The target was an AcrR family transcriptional regulator from Sphingomonadaceae.
Target sequence: MTKTAAAISRREERTMRRQAQIIDAARTCVLDEGFHAATISRIAAAAAMSKGHIYKYYENKDAIMIALIERHMHEFNSLISQVDQSKGRNVDSLVDSFVKKLPAILESDRTSLWLEVQAEAARNPRVKEMAVKSANCFRDTIRKVIEPVLVGATKEELDFRVEMLLVSMHGLGLHATVHTGVGALAIAVEFAFRAVLSTTPQSVVARNDKAA
Starting binder, a 70-residue minibinder: MTAEEFKERFKEVAREAFPDDPLAEKMIRFVEYLFEEFGPDNPELVYLWVSFLLSYLEFKKALNRRRRKK

Predicted structure:
């Protein structure tokens, strides 16, 4: 081990800490006042850095916002991936795992941040591109988690259930922003997720009409 | 609001939230299934769950209106 290798490692760690500091500041600004009000000047002030110091790490505000969205994407995927697939070989076990994760998934700042991202994506092509990438990553993660309990499902049937879970989680997140906790919603969430995962794919997607 | 009025509201909003997307029709069929299968025994839970879906659809619908202003 050389001092040069150790110095490079320390520089990399410092860079990561500075980037995280800037992203944390940006997150705070976005949550407090939305994307438009989160200027480089406001982010720099919140990070206790000069604007010039910010520019050493990020080209512009959009680059900072993209990094914030990427971190949010990774955090969410980590939470969903922690649903215990080794024990979740059946619907009951998988649903219990989802319900256990609800407080983390529905954390109010996480939910509010994602809503701000979607609102900005409607009018910012760079944010839209990243939001679409994030949504596809969420879909892939959810798909991997639920596929083992949906034996025999076609890709279309599996994708529909992924979409229903994703849309339900968004809607639940909106409801959670007006509640003091998730305990009162736990029964409804368990019912909803169990219904989505227990229904035969064809009876939900195509409404399996009886052949005469 | 009756179950039929609620389902009609859901159809309207889903089609506006996801125009020209087969997801809207799939969601509508899913909501019809929820009311048919679980509505008799668990009407309050079905209403609550469909309200989760509707909340998100209203949000998407509002985002679509912002795009039209450009």
């Amino acid at each position: 081990m050389t001092k040069t290798a150790a110095a490079i490692s320390r520089r990399e760690e410092r860079t990561m800490r500075r980037q995280a500091q800037i992203i944390d500041a940006a997150r705070t600004c976005v949550l407090d006042e939305g994307f438009h009000a989160a200027t480089i000047s406001r982010i720099a002030a919140a990070a206790a850095m000069s604007k010039g110091h910010i520019y050493k790490y990020y080209e512009n505000k959009d680059a900072i916002m993209i990094a914030l969205i990427e971190r949010h994407m990774h955090e969410f995927n980590s939470l969903i991936s922690q649903v215990d697939q080794s024990k979740g070989r059946n619907v009951d076990s998988l649903v219990d795992s989802f319900v256990k994760k609800l407080p983390a998934i529905l954390e109010s700042d996480r939910t509010s941040l994602w809503l701000e991202v979607q609102a900005e994506a409607a009018r910012n092509p760079r944010v839209k591109e990243m939001a679409v990438k994030s949504a596809n990553c969420f879909r892939d993660t959810i798909r991997k988690v639920i596929e083992p309990v949906l034996v025999g499902a076609t890709k279309e049937e599996l994708d529909f259930r992924v979409e229903m879970l994703l849309v339900s989680m968004h809607g639940l997140g909106l409801h959670a922003t007006v509640h003091t906790g998730v305990g009162a919603l736990a029964i409804a969430v368990e019912f909803a997720f169990r219904a989505v995962l227990s229904t035969t794919p064809q009876s939900v997607v195509a409404r399996n009409d009886k052949a005469a | 609001m009756t179950a039929e009025e609620f389902k009609e509201r859901f159809k309207e909003v889903a089609r506006e939230a996801f125009p020209d997307d087969p997801l809207a029709e799939k969601m509508i069929r899913f909501v019809e299934y929820l009311f048919e299968e679980f509505g008799p025994d668990n009407p309050e839970l079905v209403y609550l769950w469909v309200s989760f879906l509707l909340s998100y659809l209203e949000f998407k619908k509002a985002l679509n209106r912002r795009r039209r202003k450009k």
All structures, contacts and binding changes described here were computed, the changes being read from how a structure prediction model rated each variant's interface, and none was measured.

Trial 1 took the starting design as the current lead. Variant F30L/S51R/Y56H, scored against the target: a large predicted loss in affinity. The lead was kept. In it, binder F30 on helix 2 packed against target F160, M164 and V196, while Y56 on helix 3 lay against V167 and H170. S51, also on helix 3, made only marginal contact with H175. The variant's interface was not predicted confidently, so its new contacts cannot be read. A plausible reason for the loss is that two aromatic side chains gave way to a smaller aliphatic one and a more polar one.

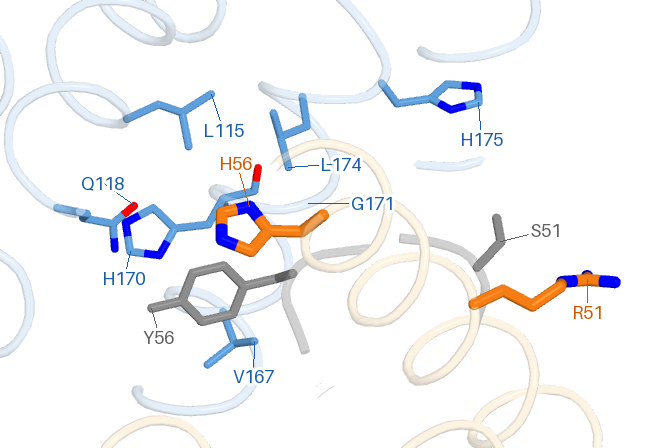
Close-up of Y56H and S51R, with the old side chains in gray, the new ones in orange and target residues including V167, H170 and H175 in blue. In every panel, a dashed line is a polar contact in that particular model; some don't hold up in repeat predictions, and the text doesn't count them.

Trial 2 tested F38Y/L48R/L53Q. Of the two, the current lead and this variant, the better predicted binder of the target was neither, and the lead stayed. Y38 on helix 2 still packed on target F191 and A195, and R48 on helix 3 still packed on A188. Q53, also on helix 3, kept V167 and exchanged its packing on S168 for a hydrogen bond to that residue. W49 lost its contact with A195. The near tie probably reflects how much of the original contact survived.

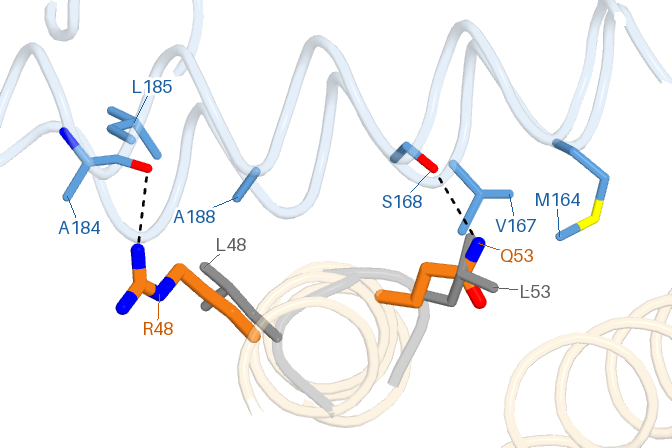
Close-up of L53Q and L48R, with target residues V167, S168 and A188 among those drawn.

Trial 3 tested F30L/E36R/F38Y. Against the current lead, this variant was predicted to lose on binding, by a plain margin, and it was not adopted. The lead's F30 packed on target F160, M164 and V196, F38 packed on F191 and A195, and E36, on the same helix, only grazed R207. No reliable interface was predicted for the variant. Loss of the ring at position 30 may have contributed, but E36R could also have mattered, since it placed a positive charge near target R207.

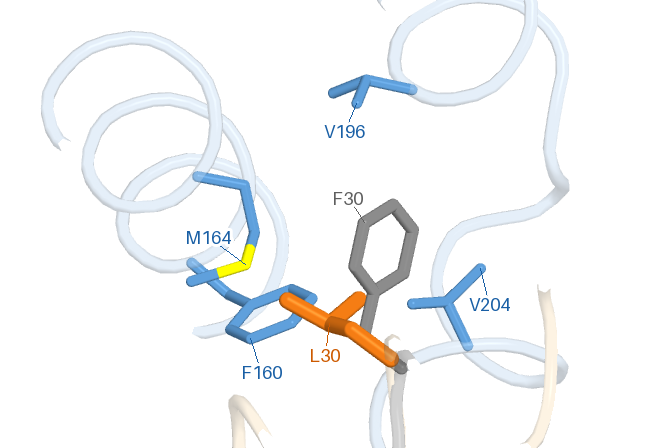
Close-up of F30L, the variant laid onto the earlier design's pose, with target residues F160, M164, V196 and V204.

Trial 4 tested L45E/S55D/K70Q. I'd call this variant a predicted winner for binding the target, by a plain margin, and all three substitutions were carried forward. On helix 3, E45 kept its packing on target F191 but lost A188, and D55 kept L174 but lost the serine's hydrogen bond to H175. At the C-terminal end, K70 had packed on R123, whereas Q70 made no steady contact. Elsewhere, R29 gained a hydrogen bond to the backbone of V204, and Y33 moved from T199 to T200 and P201. Removing a positive charge beside R123 may have helped, though the contacts do not show which substitution mattered.

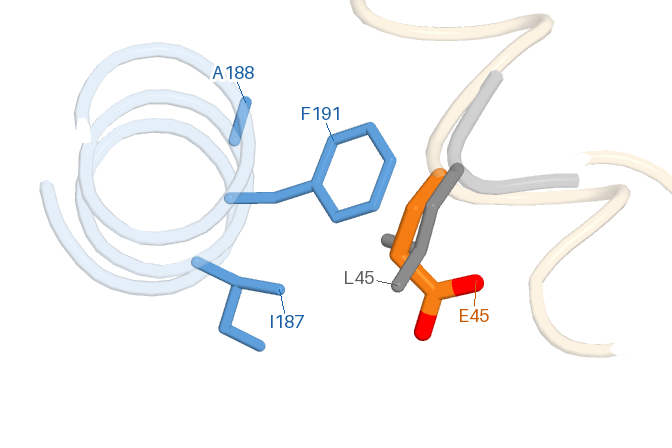
Close-up of L45E, with target residues I187, A188 and F191.

Trial 5 tested R29Q/F52W/R67H. Scoring this variant suggested plainly poorer binding to the target, so the current lead stood. Q29 on helix 2 lost the arginine's hydrogen bond to the backbone of V204 and packed on N208 instead. On helix 3, W52 kept all of the phenylalanine's contacts, including L172 and H175, and added V189. H67 exchanged packing on A122 for a hydrogen bond to that residue's backbone. Because the larger ring at position 52 lost nothing, the missing hydrogen bond at position 29 is one possible cause.

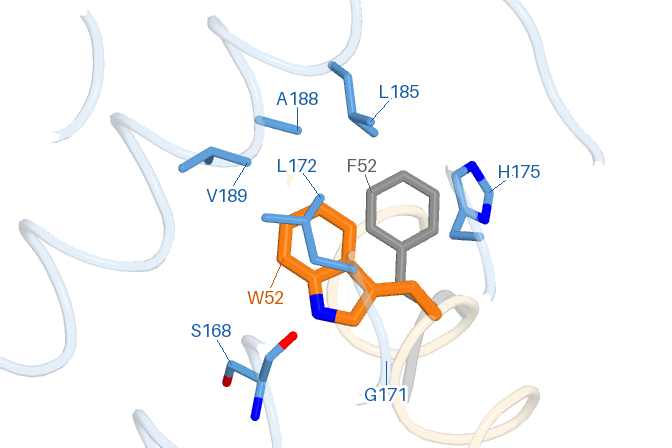
Close-up of F52W, with target residues G171, L172, H175, A188 and V189 among those drawn.

Trial 6 tested F30Y/E37G/W49F. With this variant, binding came out plainly stronger in prediction than for the current lead, and all three substitutions were carried forward. Y30 still packed on target F160 and M164, now touched V204, and formed hydrogen bonds to the backbone of A195 and V196. Position 37 on helix 2 had no steady contact before or after. On helix 3, F49 gave up the tryptophan's hydrogen bond to S168 but packed on F191, A192 and V196. Tyrosine's hydroxyl, added without loss of the ring, offers a reasonable explanation, although the three changes were not separated.

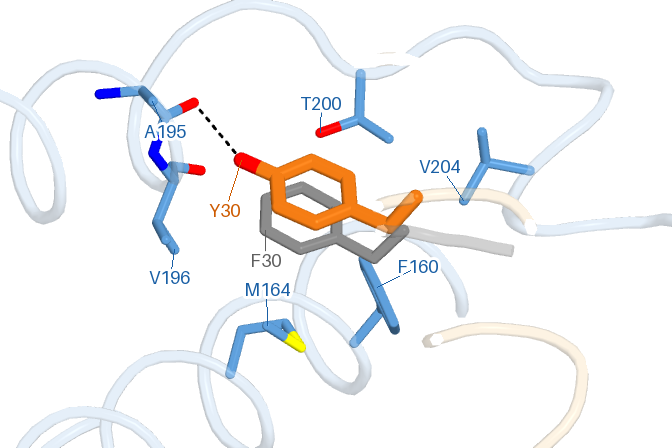
Close-up of F30Y, with target residues F160, M164, A195, V196, T200 and V204.

Trial 7 tested M27H/Y33K/Y56I. Scored against the target, this variant showed a large predicted loss in affinity, and the lead remained. In the lead, M27 packed on target M164, and Y33, on the same helix, packed on P201 and made a hydrogen bond to the backbone of T199. Y56 packed on V167 and H170 and hydrogen-bonded to Q118. The variant gave no dependable interface to compare. Isoleucine at position 56 could not replace tyrosine's ring or hydroxyl, which may be part of the cause.

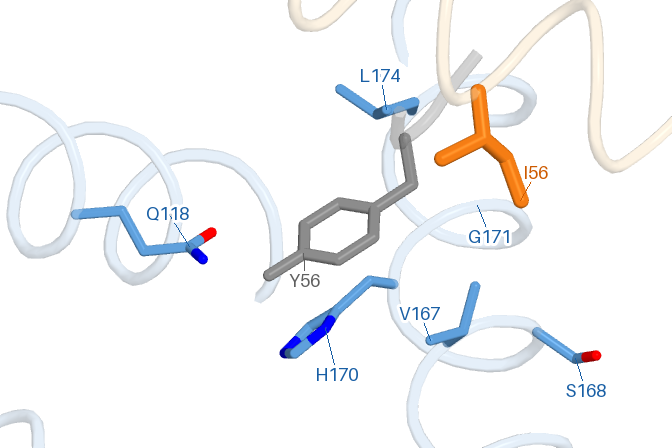
Close-up of Y56I, with target residues Q118, V167 and H170 among those drawn.

Trial 8 tested Y30F/N42I/L63Q. Of the two, the current lead and this variant, the better predicted binder was the current lead, by a large margin. F30 kept its packing on target F160 and M164 but lost the hydrogen bonds to the backbone of A195 and V196. I42, in the loop between helices 2 and 3, lost asparagine's contact with F191. Q63 on helix 3 exchanged packing on Q118 and A119 for A122 and a hydrogen bond to the backbone of Q118. R29 also lost its hydrogen bonds to the backbone of S203 and V204. Loss of the hydroxyl at position 30 fits the result but cannot be singled out.

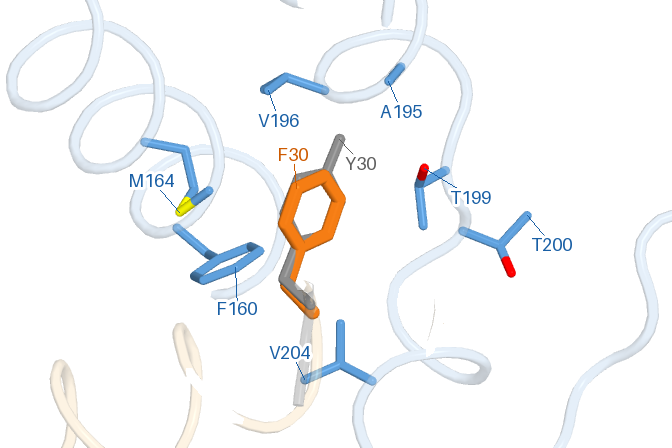
Close-up of Y30F, with target residues F160, M164, A195, V196 and V204 among those drawn.

Trial 9 tested L48I/D55Y/Y56K. Against the current lead, this variant was predicted to lose heavily on binding, and it was set aside. All three positions lie on helix 3. In the lead, L48 packed on target A188, D55 packed on L174 and hydrogen-bonded to H175, and Y56 contacted Q118, V167 and H170. The variant's own interface was too uncertain to interpret. Replacing an aromatic residue with a charged lysine beside V167 is a likely handicap.

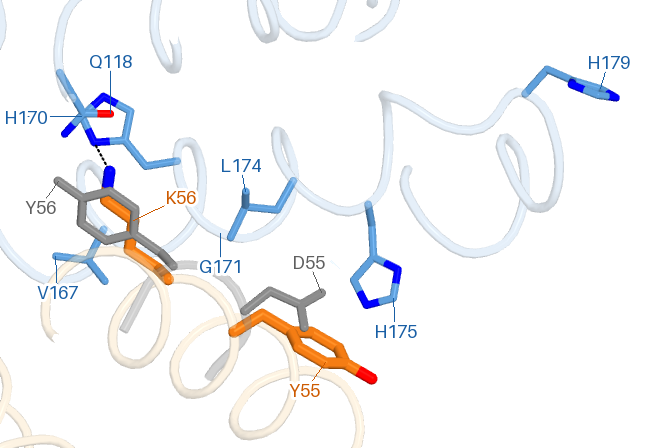
Close-up of Y56K and D55Y, with target residues Q118, V167, H170, L174 and H175 among those drawn.

Trial 10 tested N42M/F49N/Y56H. I'd call this variant a clear predicted loser for binding the target, with a large drop, and the lead was unchanged. It put at risk the lead's contacts from N42 to target F191, from F49 to F191, A192 and V196, and from Y56 to Q118, V167 and H170. Its predicted interface was not reliable. Small, polar asparagine at position 49 probably suited that greasy patch poorly, but the other substitutions may have contributed.

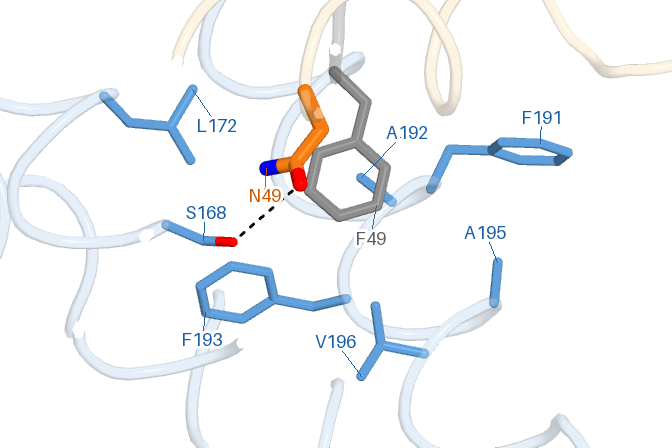
Close-up of F49N, with target residues F191, A192 and V196 among those drawn.

Trial 11 tested E25F/R29D/Q70I. Scoring this variant suggested much poorer binding to the target, and the lead was retained. Position 25 on helix 2 had no steady contact with either residue. R29 had formed a salt bridge with target D209 and hydrogen bonds to the backbone of S203 and V204, whereas D29 held none of these. I70 lost glutamine's packing on R123. The reversed charge at position 29, facing an acidic target residue, is the most plausible problem.

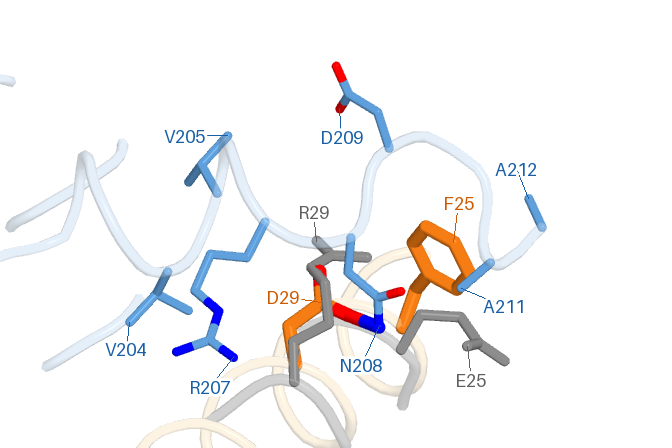
Close-up of R29D and E25F, with target residues V204 and D209 among those drawn.

Trial 12 tested L23W/L34G/L63F. With this variant, binding came out far weaker in prediction than for the current lead, which was kept. L23 on helix 2 had packed on target F160 and E163, L34 on the same helix had come only slightly near A195, and L63 had packed on Q118 and A119. The variant's placement was uncertain. Glycine at position 34 may have loosened the helix, but the added bulk at positions 23 and 63 is an equally open explanation.

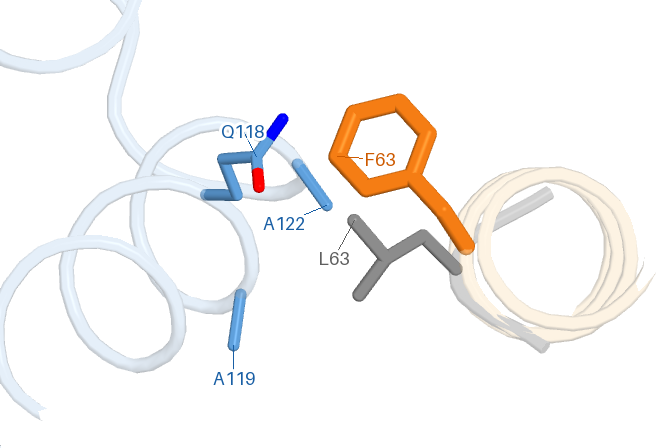
Close-up of L63F, with target residues Q118, A119 and A122.

Trial 13 tested Y33E/E45R/L48K. Scored against the target, this variant showed a plain predicted loss in affinity, and the lead stayed in place. E33 lost tyrosine's contacts with target T199 and P201. R45 still packed on F191, and K48 still packed on A188. R29 lost its contacts with S203 and V204, while F49 gained A195. The loss of tyrosine's ring at position 33 is a reasonable suspect, since the other two positions kept their contacts.

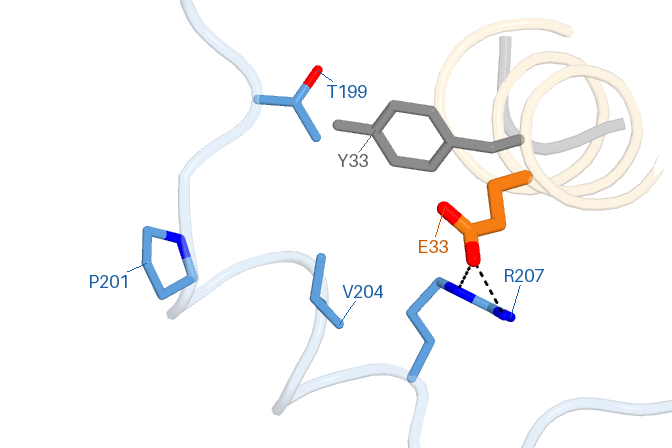
Close-up of Y33E, with target residues T199, P201, V204 and R207.

Trial 14 tested R29E/F38K/V46F. Of the two, the current lead and this variant, the better predicted binder was again the lead, by a large margin. E29 made a hydrogen bond to target S203 but lost the salt bridge with D209 and the contacts with V204. K38 lost F191 and only brushed T199, and F46 on helix 3 also lost F191. P40 gained that residue as N42 let it go. Negative charge near D209 probably counted against the variant, alongside the lost packing on F191.

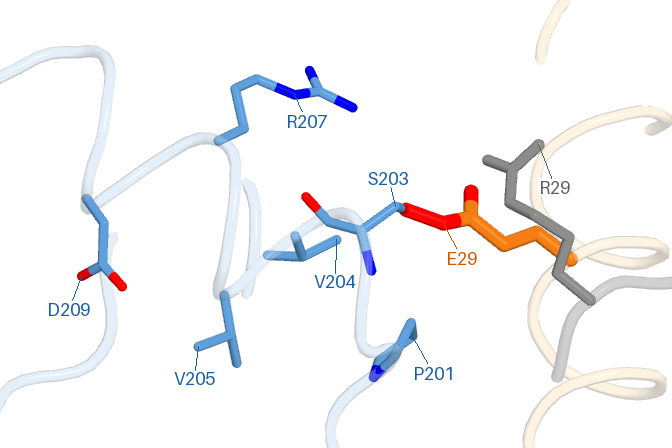
Close-up of R29E, with target residues S203, V204 and D209 among those drawn.

Trial 15 tested E45S/F59L/Q70D. Against the current lead, this variant was predicted to lose on binding, by a plain margin, and it was not carried forward. S45 still packed on target F191. L59 on helix 3 kept L115 but exchanged Q118 for L174. D70 lost its packing on R123, despite the opposite charges, and Y56 lost its hydrogen bond to Q118. The smaller, non-aromatic side chain at position 59 may explain part of the decline.

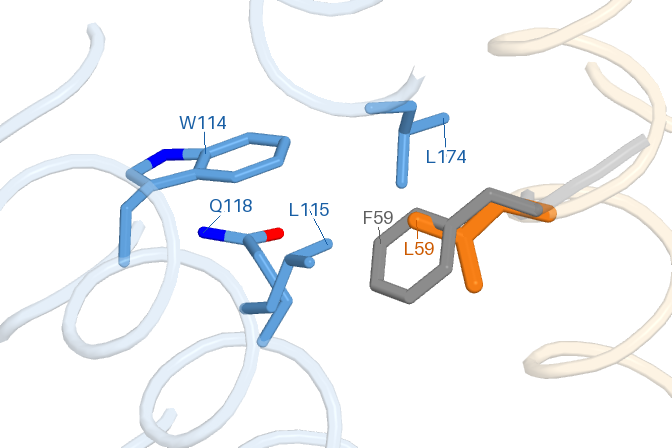
Close-up of F59L, with target residues L115, Q118 and L174 among those drawn.

The best design overall was the variant from trial 6, which combined L45E/S55D/K70Q with F30Y/E37G/W49F and was predicted to bind far better than the starting design.
Final binder sequence: MTAEEFKERFKEVAREAFPDDPLAEKMIRYVEYLFEGFGPDNPEEVYLFVSFLLDYLEFKKALNRRRRKQ

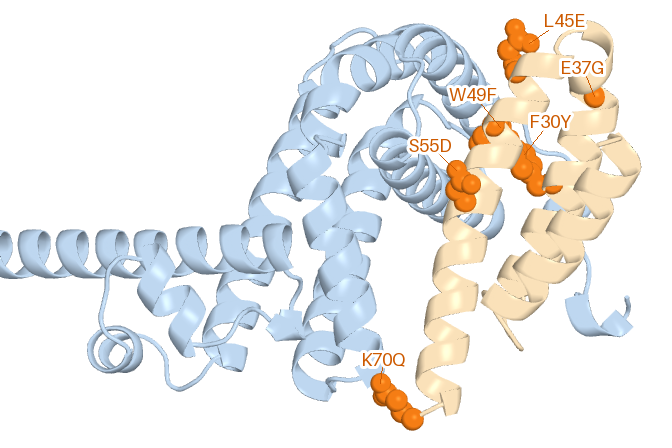
The whole final complex, with the target in pale blue, the binder in pale orange and the side chains that differ from the start shown as orange spheres.

For this target, the predictions favor a binder whose helices 2 and 3 present aromatic side chains to a largely greasy surface, with polar groups at selected points. Position 30 appears to want an aromatic residue, preferably tyrosine, near F160 and M164. Tyrosine also looks best kept at positions 33 and 56, where every replacement tried came in a losing set. Phenylalanine suits position 49 near F191, A192 and V196, while position 38 seemed to accept phenylalanine or tyrosine in one set but fared badly with lysine in another. Arginine is favored at position 29, near D209 and the backbone of S203 and V204; glutamine, aspartate and glutamate all appeared in weaker variants. Glutamate at 45, aspartate at 55 and glutamine at 70 arrived together in a better design, so their separate worth is unknown. Leucine remains the safer choice at position 63. The predictions advise against acidic side chains near D209 and against giving up aromatic rings in the greasy contacts, though most of these lessons rest on substitutions tested together.